# Pairing a nanobody loop with the edge of a bacterial protein

A glutamate on the last strand of the target, a bacterial DUF5615 domain-containing protein, offers a binder two things at once: a backbone available for hydrogen bonding and a negatively charged side chain. Here we compare variants of a nanobody (VHH) modelled against this strand and its neighbouring helices. All structures and outcomes come from computational prediction, so real binding may differ.

Target sequence: MKLLFDQNLSRKLVIRLADVLPGSSHVQLHGLTEADDSEIWEFAKAQNFCIVTQDADFAERSRLYGAPPKVIWLRCGNAPTTTVERILRAGVEIIQQFIDSTLLDCLELY

Starting nanobody: EVQLVESGGGLVQPGGSLRLSCAASRFTINISLMYWVRQAPGKGLEWVSEINQSGGKTKYPDSVKGRFTISRDNAKNTLYLQMNSLRPEDTAVYYCAALNRDREDGRNIARYYRGQGTLVTVSS

Modelled complex:
Amino acid sequence: MKLLFDQNLSRKLVIRLADVLPGSSHVQLHGLTEADDSEIWEFAKAQNFCIVTQDADFAERSRLYGAPPKVIWLRCGNAPTTTVERILRAGVEIIQQFIDSTLLDCLELY
Amino acid sequence: EVQLVESGGGLVQPGGSLRLSCAASRFTINISLMYWVRQAPGKGLEWVSEINQSGGKTKYPDSVKGRFTISRDNAKNTLYLQMNSLRPEDTAVYYCAALNRDREDGRNIARYYRGQGTLVTVSS
Repeated sequence: MKLLFDQNLSRKLVIRLADVLPGSSHVQLHGLTEADDSEIWEFAKAQNFCIVTQDADFAERSRLYGAPPKVIWLRCGNAPTTTVERILRAGVEIIQQFIDSTLLDCLELY
Repeated sequence: EVQLVESGGGLVQPGGSLRLSCAASRFTINISLMYWVRQAPGKGLEWVSEINQSGGKTKYPDSVKGRFTISRDNAKNTLYLQMNSLRPEDTAVYYCAALNRDREDGRNIARYYRGQGTLVTVSS
């Protein structure tokens, strides 16, 4: 299972995190720049992605519908890309455990 | 909001000891897996220790095993790291972290928190 960064996160994260989170992608790389949350949700489900987001919208979908797809919710607010990268790097072990879990629907990173 | 506040950092000579504390607020740590992680200047984060909810199981990487001891006092809502035989390469900002699992509306959620860190400098 690979990570899919939503529209509000920088596409640069794909390259910057390739050493620890290889195969991550961004919605822009799949023609989903203008897609609504429902379209992104169904794409992630069909393609076996875990959605990474900064806001509550996908986390609320996770509560309503459950995994798949799994959701990682960055609880950092509107942080710069360098801060987002640092949070994800700090959480790589926890992210891997989350991705491998059969029980967890959502991971919140603070 | 949930906060983890580290303290006990400072300047110490090689071979010395320090004890770090991490006080949690707005949640009780008794349900959390607890961690210490560190970031040396110009480096990435390194896992330093892990302790389970009861304190009965601890884990360390080879770089600190035998020198560092993680412990917790759930009644005081506090996590500790005793650091002995300190070396210059232990110089870093040390962060306390907590992993909580919750169940909301039939869904299983994991929440990972990290503090702001305390600086440890090991130098002559």

Residues are numbered sequentially along each chain, without an antibody numbering scheme. The glutamate is the target's E108, and the nanobody's third binding loop, CDR3, runs alongside it, pairing backbone to backbone with the target between D105 and Y110. Each variant is built on, and compared with, the best design so far, called the parent.

## 1. What does S32A do in CDR1?

Prediction: S32A is tolerated, with computed binding about the same.

Neither serine nor alanine makes steady contact with the target, so removing the hydroxyl costs no interaction. The starting design remains the parent.

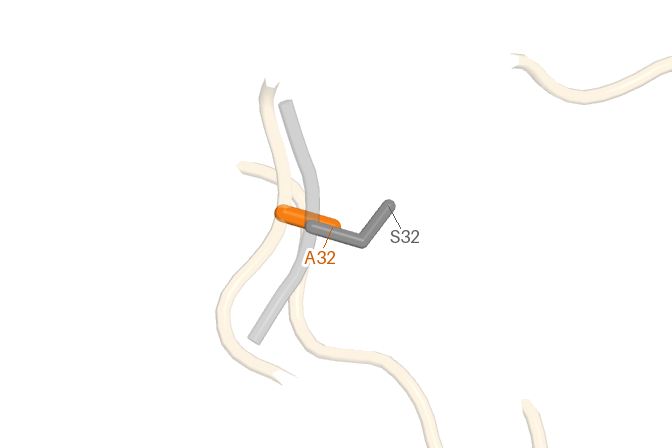
S32A has no target residue near enough to draw; close-ups show the old side chain in gray, the new in orange and target residues in blue. In every panel, a dashed line is a polar contact in that particular model; the discussion ignores those that don't recur across predictions.

## 2. How does R111Y fare in CDR3?

Prediction: With R111Y, the modelled interaction gets much weaker.

The binder's R111 lies against target E108 and Y110 and forms a salt bridge with E108, although the target's positive R63 and R75 are close. Tyrosine removes both attraction and repulsion, and the variant has no reliable placement. The salt bridge may be worth more than the repulsion costs.

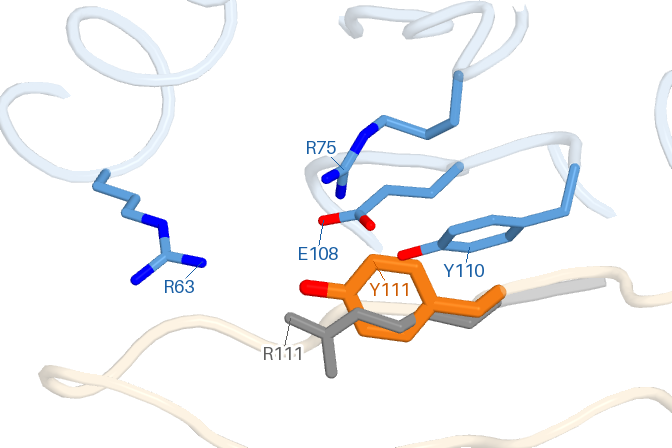
R111Y, laid onto the parent's pose, with target R63, R75, E108 and Y110.

## 3. What happens with N30S+E104V?

Prediction: Computed binding goes up, and N30S+E104V becomes the parent.

Position 30 in CDR1 has no steady target contact before or after. In CDR3, valine trades the salt bridge from E104 to target R63 for packing against that arginine, while the binder's R111 is no longer close to target R75. Less repulsion could help, but neither mutation is tested alone.

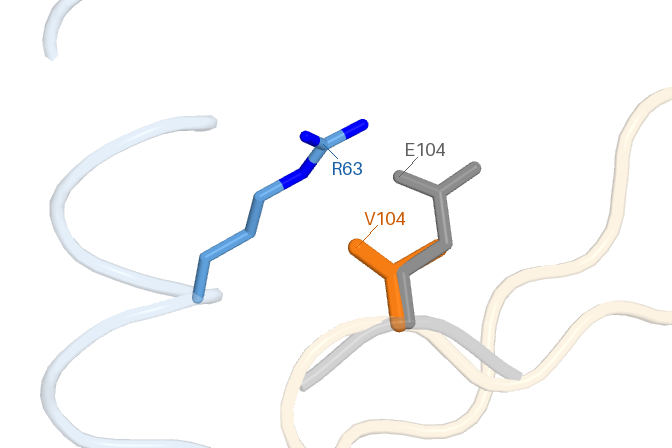
E104V beside target R63.

## 4. What is the effect of D102E+Y112R?

Prediction: D102E+Y112R is expected to be very damaging.

Both sites are in CDR3. D102 has no lasting target contact, whereas Y112 rests on target I94 and L109 and pairs with the backbone of E108 and Y110. The variant cannot be placed confidently. A charged arginine on that hydrophobic patch is a plausible cause, though D102E may contribute.

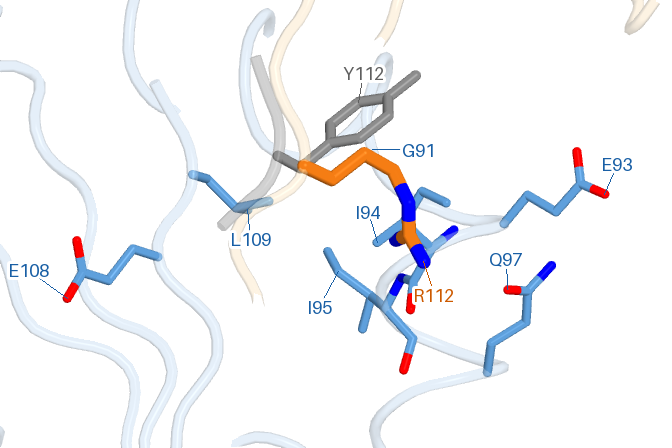
Y112R, laid onto the parent's pose, with target residues including I94, E108 and L109.

## 5. How does A110R change things?

Prediction: A110R sends computed binding sharply down.

The binder's A110 sits midway along the paired strand, touching target L104 and making backbone hydrogen bonds with C106 and E108. With arginine, no dependable complex emerges. The close approach of the two backbones probably leaves little room for such a long side chain.

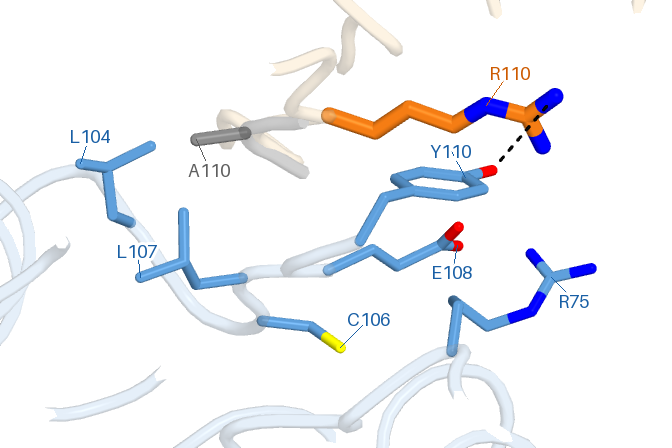
A110R among target residues including L104, C106 and E108.

## 6. What about Y112L?

Prediction: Y112L is predicted to impair binding severely.

Leucine is hydrophobic, like the target I94 and L109 that tyrosine covers, yet the binding arrangement becomes uncertain. Hydrophobicity alone seems insufficient here, and tyrosine's reach or flat ring may matter.

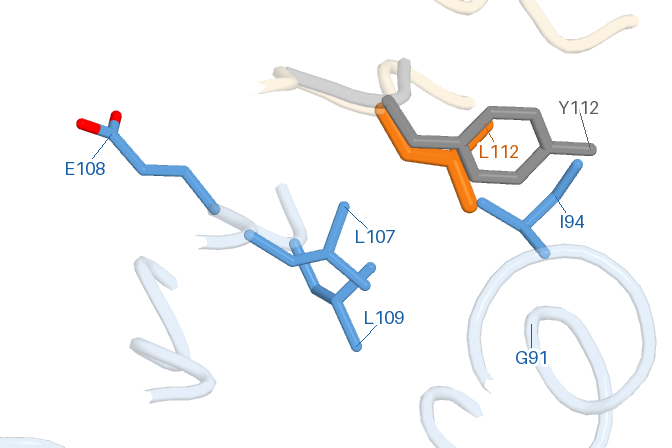
Y112L near target G91, I94, L107, E108 and L109.

## 7. Where does N108V+Y112N land?

Prediction: The modelled interaction is far weaker with N108V+Y112N.

In the parent, the CDR3 residue N108 hydrogen-bonds to the backbone of target L103, which a valine side chain cannot do. Asparagine at 112 also puts a small polar group where a ring covered hydrophobic residues. The model settles on no trustworthy pose, and either change could be responsible.

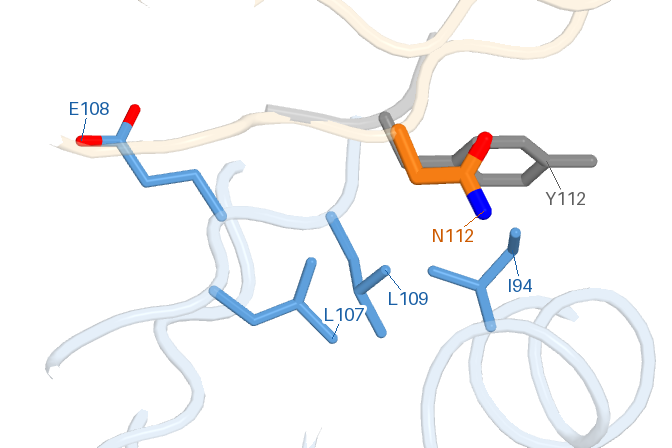
Y112N, laid onto the parent's pose, with target I94, L107, E108 and L109.

## 8. What does N108S do?

Prediction: N108S is predicted to be highly damaging.

Besides bonding to target L103, the binder's N108 lies against L104 and makes backbone hydrogen bonds with D105 and C106. Serine is also polar, but leaves the nanobody without a clear placement. It may be too short to reproduce the amide's bond and packing.

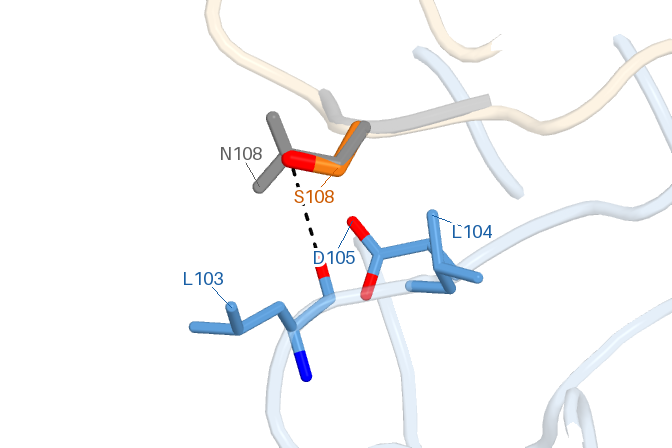
N108S beside target L103, L104 and D105.

## 9. How does I109M+Y112F compare?

Prediction: Computed binding falls steeply for I109M+Y112F.

The binder's I109 packs against target C106 and E108. Methionine replaces its branched side chain with a flexible one, while phenylalanine removes only the hydroxyl of Y112. These modest changes yield no reliable complex, and the pair cannot tell us whether the hydroxyl matters.

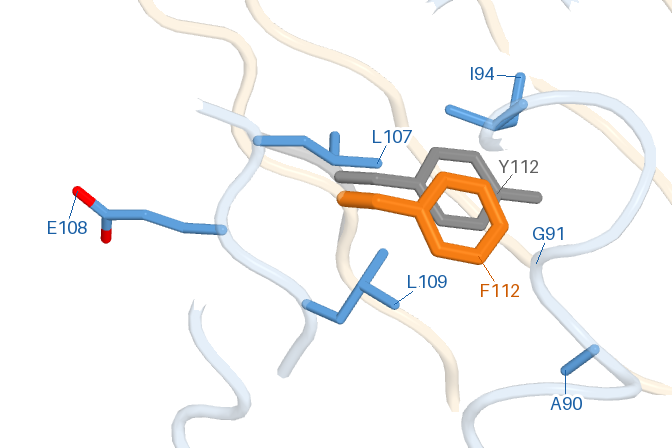
Y112F with target residues including A90, I94 and L109.

## 10. What comes of T28S+Y112L?

Prediction: T28S+Y112L makes the modelled interaction much weaker.

Position 28 in CDR1 has no steady target contact in either form. This time L112 keeps tyrosine's packing partners and backbone bonds. Elsewhere, the binder's W47 gains contact with target E93, and its R107 loses contact with target Y65. Together with variant 6, this suggests that leucine can reach the same residues without fitting them as well.

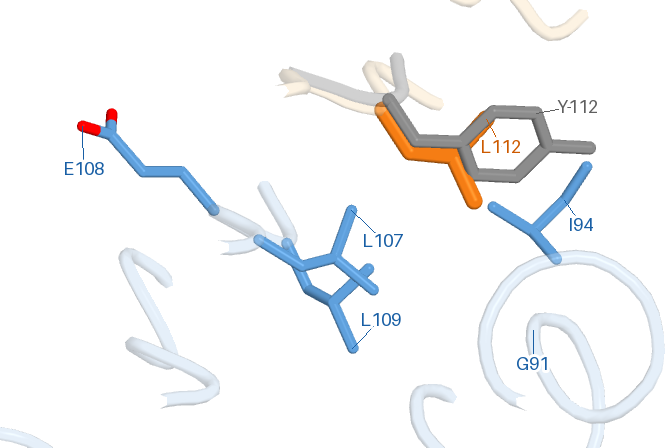
Y112L with target G91, I94, L107, E108 and L109.

## 11. What does K57T do in CDR2?

Prediction: K57T is predicted to improve binding and is carried forward.

Neither lysine nor threonine touches the target consistently. The mutation removes a positive charge, but the contacts do not explain the gain.

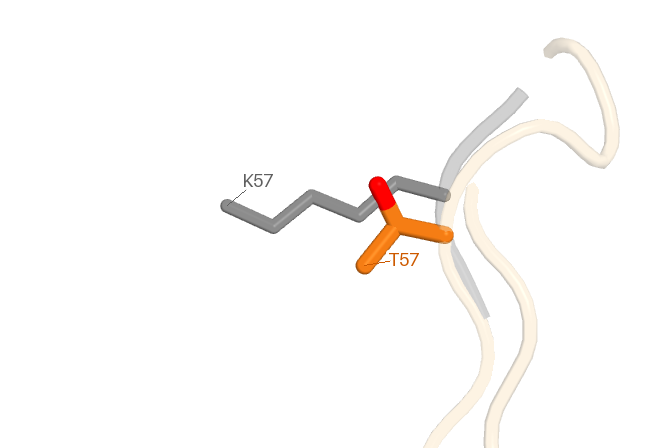
K57T, with no target residue close enough to show.

## 12. How does R107Y+Y113H fare?

Prediction: For R107Y+Y113H, computed binding goes a long way down.

In CDR3, R107 hydrogen-bonds to the backbone of target R63 and L64 and nestles against R63, Y65, G66 and D105. The binder's Y113 lies on target Y110. Tyrosine lacks arginine's several hydrogen-bond donors, and histidine offers a smaller ring. The resulting pose is uncertain, as is each mutation's share of the loss.

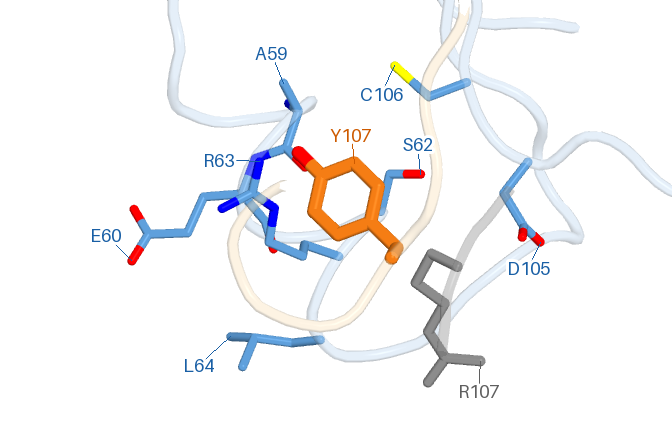
R107Y, laid onto the parent's pose, with target residues including R63, L64 and D105.

## 13. What does I109M do alone?

Prediction: I109M by itself is expected to impair binding greatly.

Methionine keeps contact with target C106 but loses E108. The nanobody shifts, separating its L99 from target I94 and its V104 from target R63. Isoleucine branches close to the backbone and favors strand conformations, so it may help hold the loop in position. This mutation could also account for the loss in variant 9.

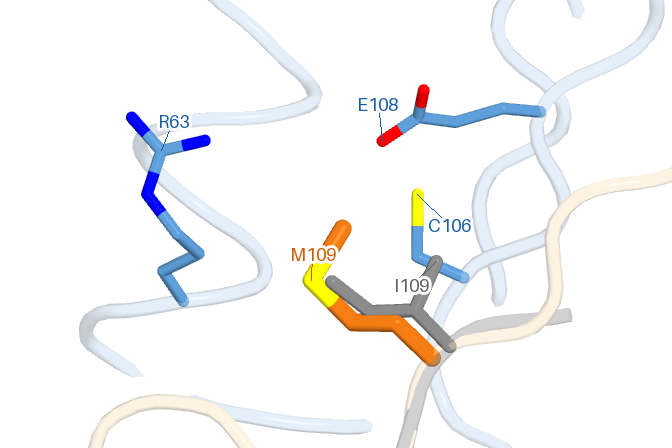
I109M with target R63, C106 and E108.

## 14. What is the effect of R101E?

Prediction: The modelled interaction gets stronger, so R101E joins the parent.

This CDR3 position only grazes target L104, both before and after the charge reversal. Longer-range electrostatics or loop shape might be involved, but the direct contacts offer no explanation.

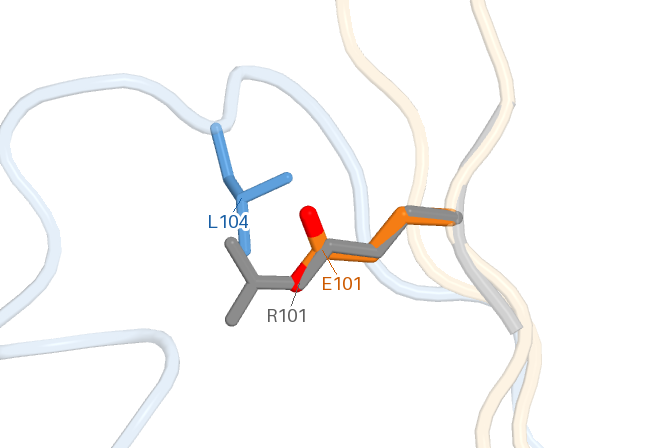
R101E near target L104.

## 15. What happens with N108K+R111Y?

Prediction: N108K+R111Y is predicted to be severely damaging.

Lysine replaces the compact amide that bonds to target L103, and tyrosine removes the charge that pairs with target E108. No convincing pose results, in keeping with the earlier single mutations at both positions.

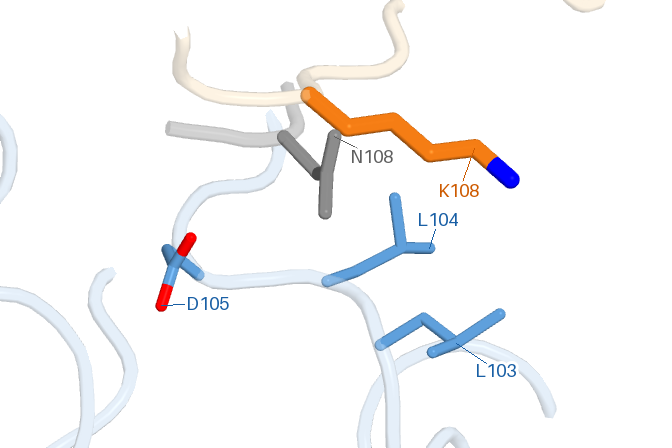
N108K, laid onto the parent's pose, with target L103, L104 and D105.

## 16. How does R107Y behave on its own?

Prediction: R107Y lowers computed binding by a wide margin.

The nanobody adopts a different pose. Where arginine bonded to target R63 and L64, tyrosine now bonds to the backbone of target A90 and G91 and touches A90 and L109. Arginine appears to anchor the original arrangement, and the new contacts do not compensate for it.

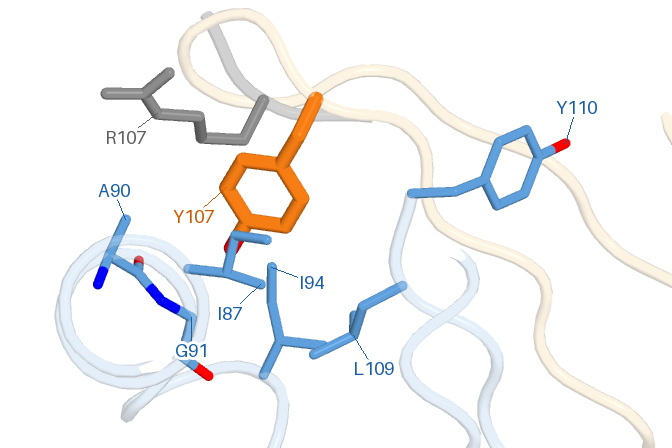
R107Y, with the parent laid onto the new pose, near target residues including A90, G91 and L109.

## 17. What does R111Y do in the current parent?

Prediction: R111Y again leaves the modelled interaction far weaker.

As in variant 2, the nanobody cannot be placed reliably. Tyrosine could in principle pack against target Y110, but it cannot form a salt bridge with target E108. The same result in two backgrounds supports a role for that charge pair.

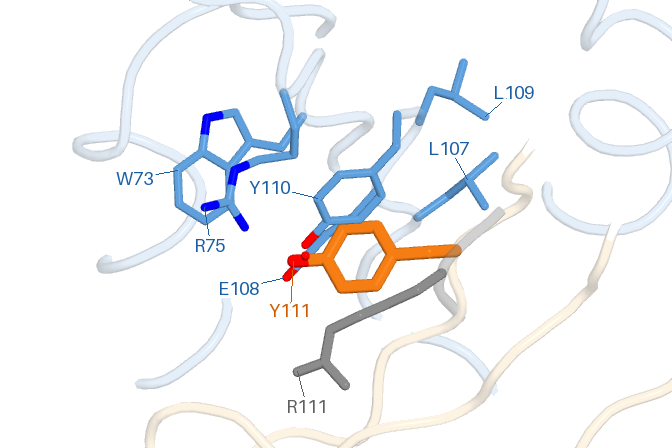
R111Y, laid onto the parent's pose, with target residues including R75, E108 and Y110.

## 18. Where does R107Y+I109W land?

Prediction: R107Y+I109W is expected to impair binding badly.

The pose shifts, with Y107 now against target C76, I87 and L109. W109 leaves isoleucine's partners, target C106 and E108, for a broad hydrophobic surface including I87, L88, I94 and L107. The binder's framework residue R114 also loses contact with target A90. Even extensive new packing seems a poor substitute for the original fit.

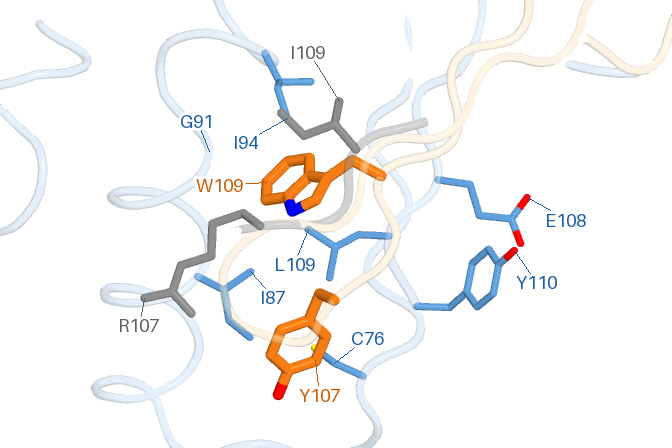
R107Y+I109W, with the parent laid onto the new pose, near target residues including C76, I87, I94 and L109.

## 19. How does Y112D compare?

Prediction: Computed binding drops heavily with Y112D.

Aspartate still touches target I94 and L109 and retains the backbone bonds to E108 and Y110. The likely cost is chemical: a short, charged group now sits on a hydrophobic patch that a broad ring used to cover.

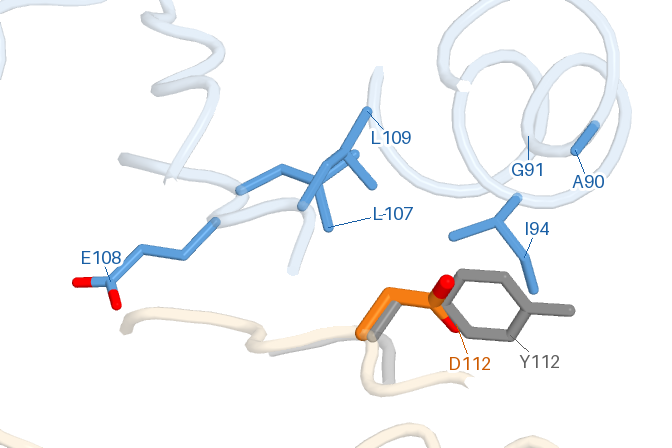
Y112D among target residues including I94, E108 and L109.

## What this target wants from a binder

The best design carries N30S+K57T+R101E+E104V, and its predicted binding is far better than that of the start.

Final nanobody: EVQLVESGGGLVQPGGSLRLSCAASRFTISISLMYWVRQAPGKGLEWVSEINQSGGTTKYPDSVKGRFTISRDNAKNTLYLQMNSLRPEDTAVYYCAALNEDRVDGRNIARYYRGQGTLVTVSS

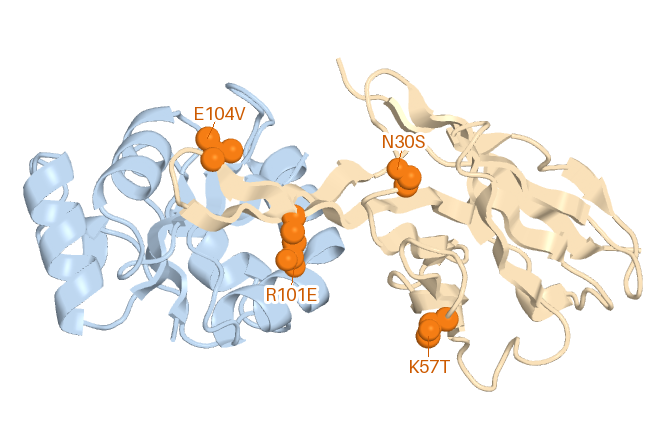
The final complex, with the target in pale blue, the binder in pale orange and side chains that differ from the start as orange spheres.

The predictions favor a CDR3 that pairs with the target's last strand, with binder positions 107 to 113 carrying most of a confidently modelled interface. R107 and N108 supply side-chain hydrogen bonds to the target's backbone. Branched I109 and small A110 fit along the strand, and positive R111 pairs with target E108. At 112, tyrosine over target I94 and L109 is preferred to leucine or aspartate, while phenylalanine is never tested alone.

Further packing comes from the binder's Y113 on target Y110, its L99 on target I94, and its L45 and R114 on target A90, though no variant isolates these contributions.

The predictions disfavor bulk at 110, lost hydrogen bonding at 107 or 108, an uncharged ring at 111, and even mild-looking swaps such as I109M. The gains all come from outside this core, in variants whose contacts explain little of the benefit. The favored approach is to keep the paired strand and its side chains intact, and vary the positions around it.